Replacing side chains in a minibinder against a FadR/GntR family regulator

The target was a FadR/GntR family transcriptional regulator from Actinomycetes, or possibly one domain of it: TFVSSLEPNSLLDAMSFLLEFHQDDSVMDILGVRRILEPAATALAAQRISDADLAHLRELAEPPPSSAVTDLLALDLSFHAAIAAASGNKVLASLLDSLSMPTTRARIWRGITEEGAFERTVAEHRAICDAIEARDPDLAHARALAHVAGVMEWLARAAG

The starting binder was an 88-residue helical miniprotein: MSEESKELIEKVKESVDRIFELKKEVKEAKDEEEKIELLKELNRAADEFMYYVYQYIKSNPGENYKELIKYALKILLKVESFILSELL

Predicted complex (target, then binder):
């Protein structure tokens, strides 16, 4: 039966051969590394971030209403990059920056397609900023860990 | 189906074709500078794919898109994994 351009399932048919695009899926492994490193970087940032850099971080945590998808991608990348830079460890920041691109598109896809997910992400970013402002490295670590782990749990369900 | 919806499906198809073309061009790149520029183009093509699938969903409310959303996510993950494999 011809199911091409006339029904929602025709998009699935048009897209189906992209499932053969690449055999390995390393994004979960990348998230696993970020789960270890990002909470550590956030804890260091809580101890080291300047007041000016914290103010900038809070701006990055609050996307304007009606942000385009490309703007959301850029803000998310910038938010995590700013935390990594604020850790004061250039090697750690470089490693985290190299690992952020593979996961960002999936996080934005979640935010625009799952009801409530965008608001939860903003709330989680805000909570991280609150812990950093409090100069509480244990809390900053815990909130960053919960954030990354939540993305991993979602990805296991959504991709499975 | 509306004319807008047919146009969005064609845009998705075009982005799919472009993604495959870029994978081939990346594998055939002769130096690192060319490969990096092609990977940037591949990244933009993935963004376009994501954008057009999402626009289609928005333009046709009332349908169940659970499988489409899942498939699009899998494709985005596979493109990301390919890009990562070429950089590492």

The site was largely helical and hydrophobic. Target L11, M15, L18 and F21 formed one patch, while V27, P102, W109 and L155 belonged to another, which also held the positively charged R105. All structures and binding changes described here were predicted by computation, and none was observed experimentally. Each candidate was compared with the template, the best design up to that point, and every replacement was in the binder.

1. F49R/Y71L/E80F against the target: predicted to be strongly unfavorable. In the starting binder, F49 had rested on target M15, Y71 had covered target L12 and L19, and E80 had formed a salt bridge with target R105. The candidate could not be placed reliably, so its contacts were unknown. Putting a charge beside methionine and removing one beside arginine were both plausible costs.

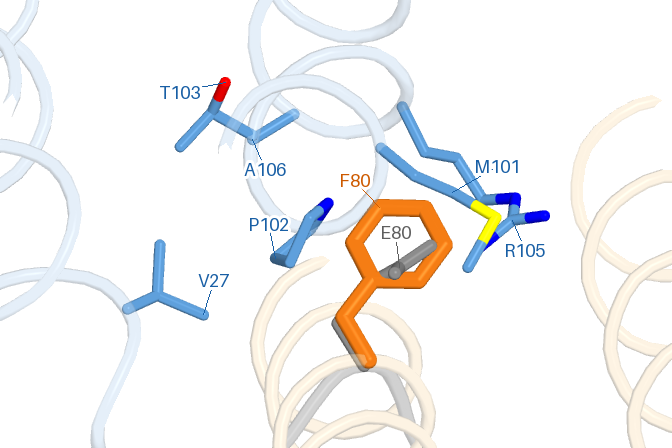
E80F near target V27, P102 and R105, with the old side chain in gray, the new one in orange and target residues in blue. Here and below, any dashes link polar atoms that lie close in one sampled model; the text counts only contacts that most of the models share.

2. Y51Q/E80D in the binder was expected to raise affinity for the target. Y51 had lacked a stable contact, whereas Q51 lay against target V69 and hydrogen-bonded to its backbone. The shorter D80 kept the salt bridge and the contact with target P102, and also packed against target R105. Binder M50 reached target V69 too. A closer fit of polar groups may have explained the gain, and the pair entered the template.

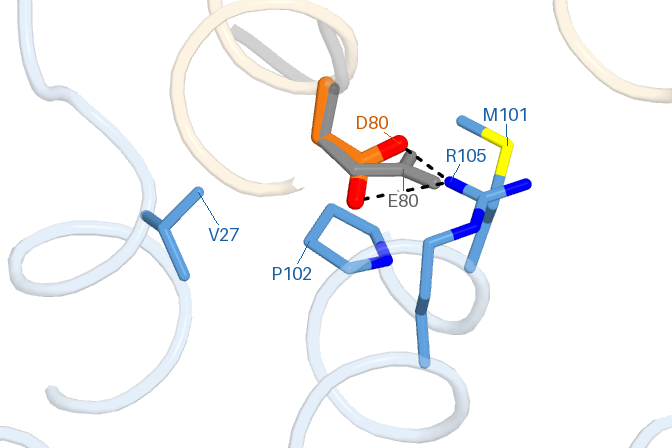
E80D beside target V27, M101, P102 and R105.

3. Applied to the template, Q51E/Y54M/L76V was predicted to disfavor binding strongly. E51 and M54 kept their predecessors' contacts, but V76 no longer reached target W109 as L76 had. Binder M50 also lost target I108. Thinner packing around the tryptophan and a new charge beside target V69 were possible causes, although the modest contact changes did not fully explain so large a drop.

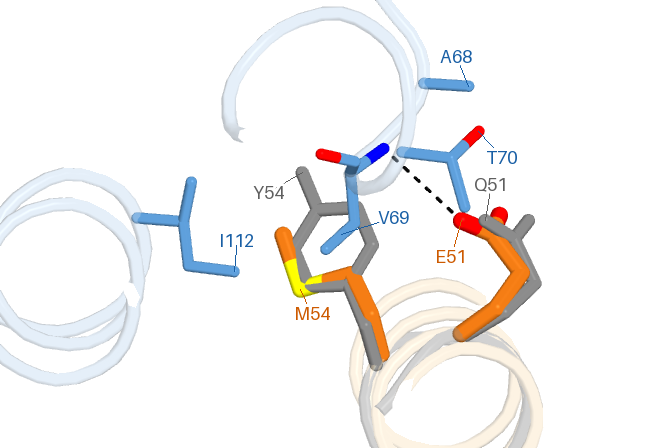
Q51E and Y54M near target A68, V69, T70 and I112.

4. V53W/L77V was expected to weaken binding. W53 touched target W109 just as V53 had, finding no new partner for its extra bulk. L77 had spanned target V27 and L155, while V77 only grazed L155. Valine was probably too short for that hydrophobic gap.

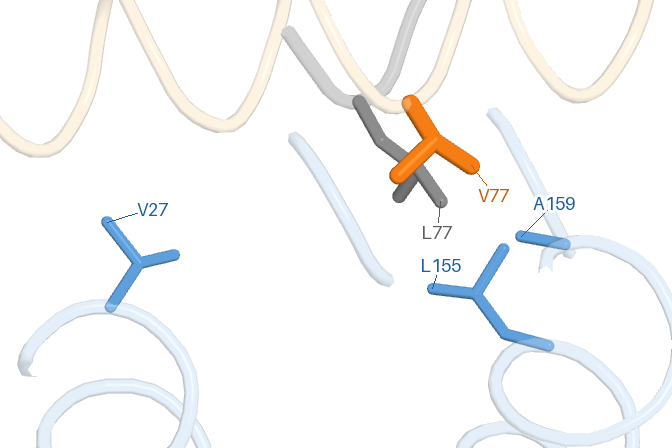
L77V with target V27, L155 and A159.

5. Y54L/I83M against the target: strongly unfavorable in the prediction. Y54 had lain across target V69 and I112, and I83 had made no lasting contact. No dependable complex emerged. The broad aromatic ring may have mattered, since methionine at 54 had also been part of a much poorer candidate, but neither replacement was tested alone.

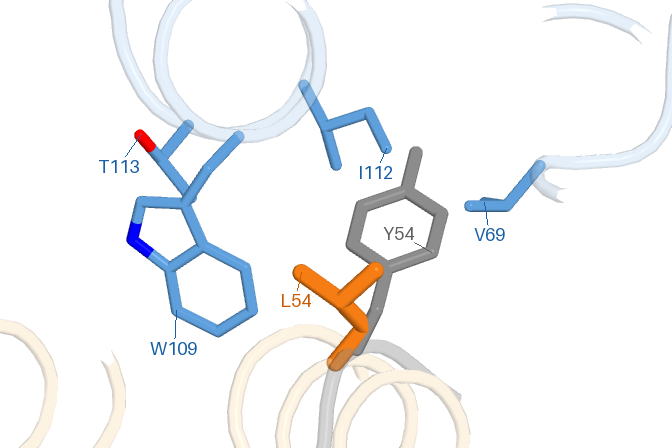
Y54L near target V69, W109, I112 and T113.

6. E67D/L77F/D80F in the binder was expected to lower affinity sharply. The binding arrangement became uncertain. E67 had not engaged the target steadily, so suspicion fell on the phenylalanines. F80 could not reproduce the salt bridge to target R105, and F77 may have crowded the space that leucine had filled between target V27 and L155.

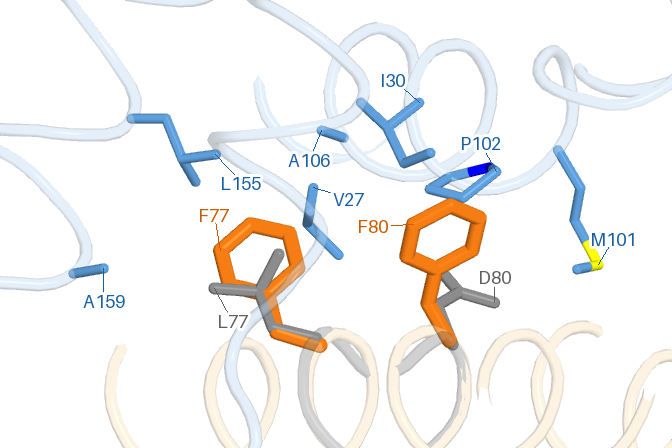
L77F and D80F near target V27, I30, P102 and L155.

7. Applied to the template, K13V/I75F/S81Y disfavored binding in the model. Position 13 made no persistent contact before or after. F75 lost the packing of I75 on target M15 and L18, and Y81 traded serine's hydrogen bond to the backbone of target D24 for packing and a hydrogen bond with target S26. The binder shifted, and its L76 left target W109, suggesting that the larger rings did not fit the earlier arrangement.

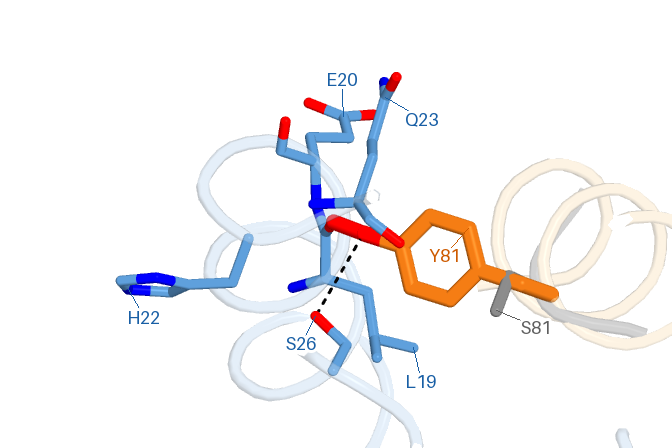
S81Y near target H22, Q23 and S26.

8. Y56S/D80M was expected to weaken binding. Neither Y56 in the template nor S56 held a steady contact. M80 kept its packing against target P102 and R105 and added V27, but could not form the salt bridge. The extra hydrophobic contact apparently did not make up for the missing charge, in line with the poor predictions for both candidates carrying F80.

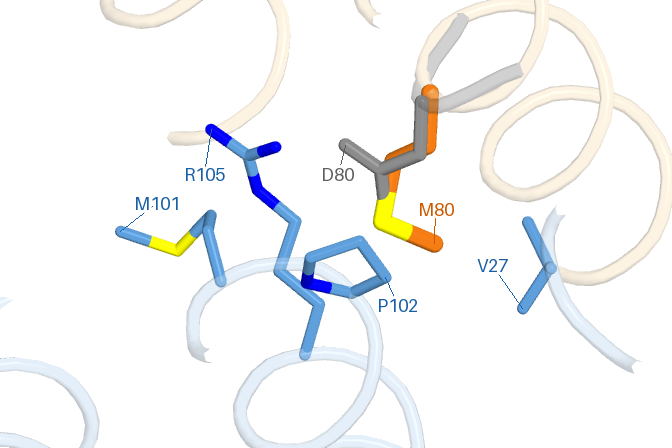
D80M with target V27, M101, P102 and R105.

9. L76K/S81D against the target: predicted to be highly unfavorable. L76 had packed against target R105 and W109, and S81 had bonded to the backbone of target D24. The candidate had no trustworthy bound structure. Charge repulsion was a reasonable inference, because lysine would sit near target R105 and aspartate near target D24 and D25.

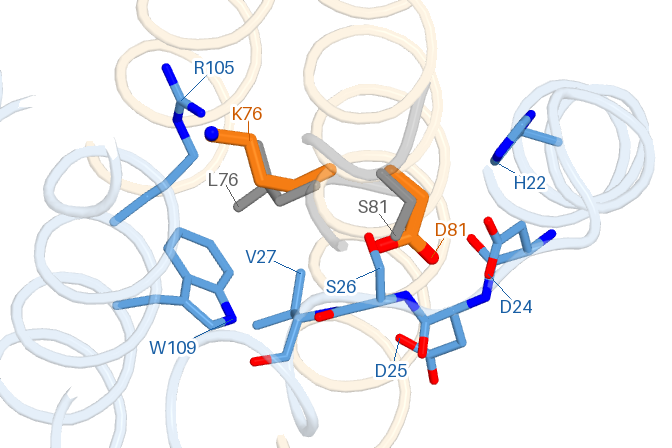
L76K and S81D near target D24, D25, R105 and W109.

10. Q51L/L77A in the binder was expected to reduce affinity greatly. Its position on the target was left unresolved. Leucine's side chain could not supply the hydrogen bond from Q51 to the backbone of target V69, and alanine had even less reach than valine toward target V27 and L155. Either loss could have contributed.

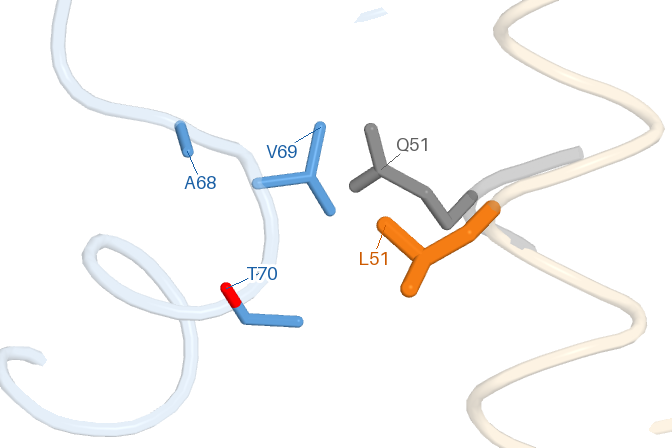
Q51L near target A68, V69 and T70.

11. Applied to the template, I69K/I75V was predicted to favor binding. K69 gave up isoleucine's packing on target W109 but kept the hydrogen bond from its own backbone to that residue. It also stayed against target T113 and gained a hydrogen bond to the T113 backbone, which suggested that a long side chain with a polar tip suited this spot. V75 preserved the contacts with target M15 and L18, and binder I9, V53 and E67 gained contacts with target L11, M15 and L12, respectively. Both replacements were carried forward.

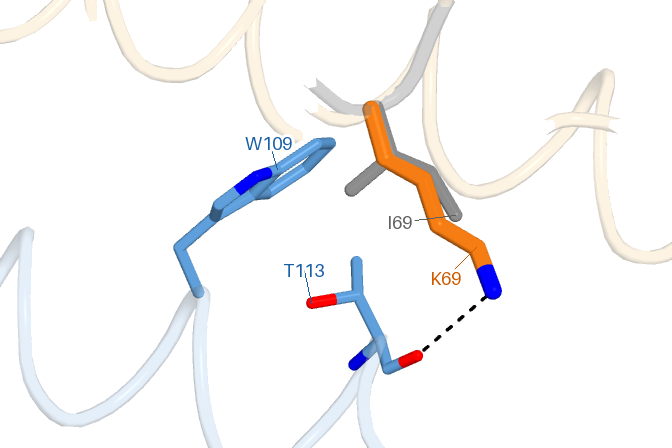
I69K beside target W109 and T113.

12. Q51Y/L73W was expected to weaken binding substantially. Restoring tyrosine at 51 removed the hydrogen bond and packing with target V69. Binder L73 had nestled among target W109, W154, L155, A158 and A159. W73 kept most of these and exchanged A159 for A106, but binder L77 lost target L155. The large ring may have displaced that neighbor, compounding the loss at 51.

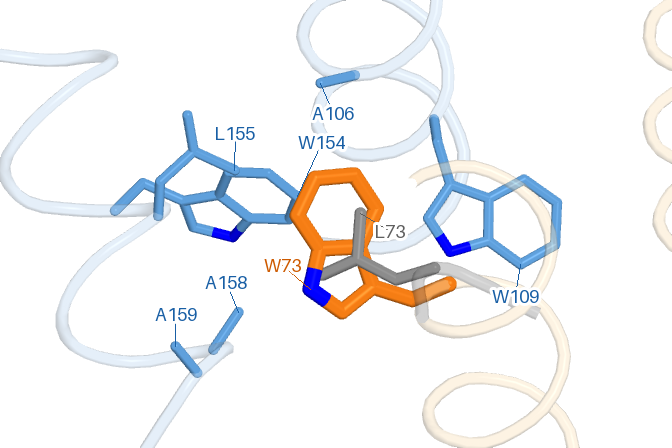
L73W among target A106, W109, W154, L155, A158 and A159.

13. L73A/K74Y against the target: markedly unfavorable by prediction. A73 only brushed target W109, W154 and A158, and binder L76 also lost W109. Y74 retained lysine's contact with target L19 and added A158 and A159. The likely lesson was that new packing at the rim did not compensate for an underfilled pocket.

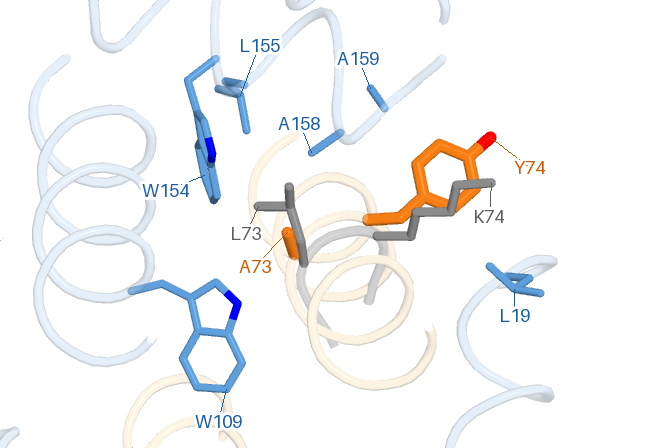
L73A and K74Y with target L19, W109, W154, L155, A158 and A159.

14. F20I/D47T/L84F in the binder was expected to raise affinity. I20 packed on target L18, where F20 had touched F17. T47 stayed against target L73 and replaced aspartate's salt bridge to target R105 with a hydrogen bond, so this charge, at least in this combination, was dispensable. F84 kept target I30 and exchanged P102 for L99. Better hydrophobic fit may have outweighed the lost salt bridge, though no single replacement could be credited. All three joined the template.

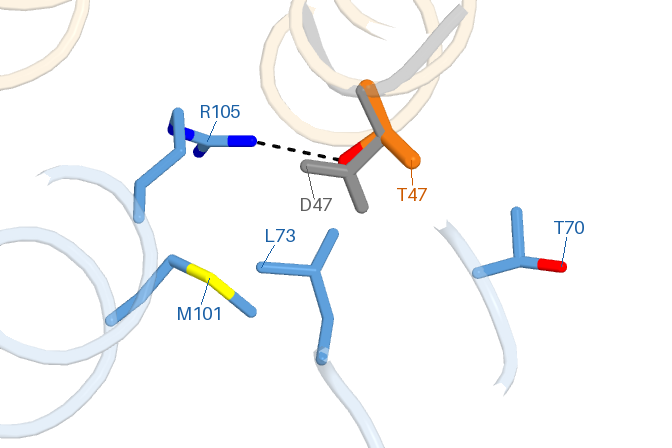
D47T with target T70, L73, M101 and R105.

15. Applied to the template, L68N/A72S was predicted to disfavor binding heavily. L68 had packed on target L11, L12 and M15, and A72 on target M15 and W109. Neither polar replacement kept a stable contact. The binder moved, and its K69 and L73 lost their hydrogen bond and packing, respectively, with target W109. These nonpolar surfaces probably offered too little to repay stripping water from asparagine and serine.

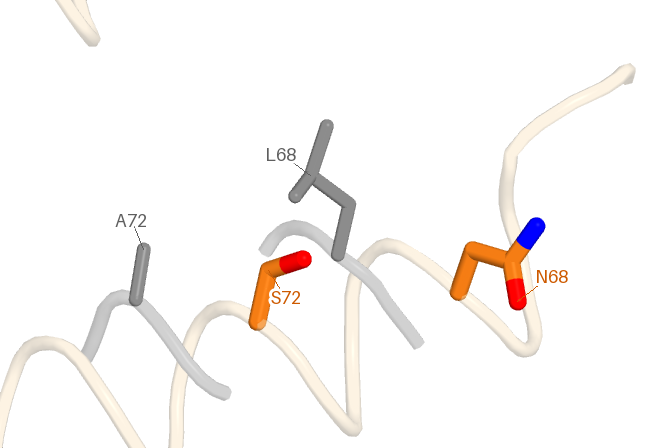
L68N and A72S in the binder.

The best design overall was candidate 14, which carried F20I/D47T/Y51Q/I69K/I75V/E80D/L84F. It was predicted to bind far better than the starting binder, with a confidently modelled interface: MSEESKELIEKVKESVDRIIELKKEVKEAKDEEEKIELLKELNRAATEFMQYVYQYIKSNPGENYKELKKYALKVLLKVDSFIFSELL

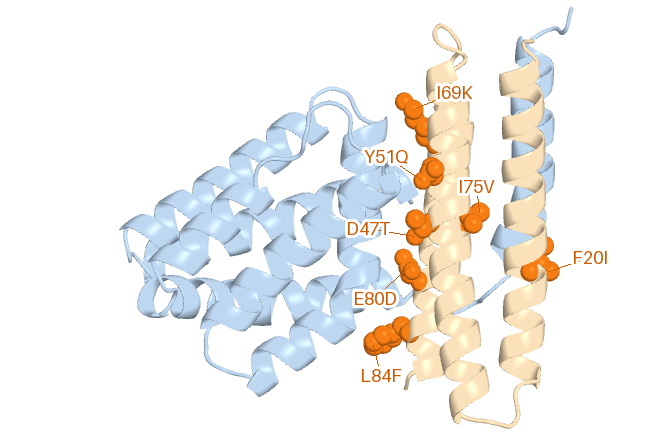
The final complex, with the target in pale blue, the binder in pale orange and side chains that differ from the start as orange spheres.

Because replacements always came in groups, the preferences at single positions remained inferences. The predictions favored a closely fitted hydrophobic core on the binder's third helix: L68, A72 and valine or isoleucine at 75 against the target's M15 patch, and leucines at 73, 76 and 77 against the surface formed by target W109, L155 and V27. Around that core, they favored Y54 over target I112, with I20 on target L18 and F84 on target I30 and L99.

Among the binder's polar positions, the predictions favored an acid at 80 facing target R105, while neutral threonine served at 47. They also favored glutamine at 51 beside target V69, although its hydrogen bond was not retained in the final model, along with lysine at 69 near target T113 and serine at 81 beside the target's D24–D25 loop. They argued against shrinking the core leucines, placing large rings at 73, 75 or 77, making 68 and 72 polar, removing the charge at 80, or bringing like charges together.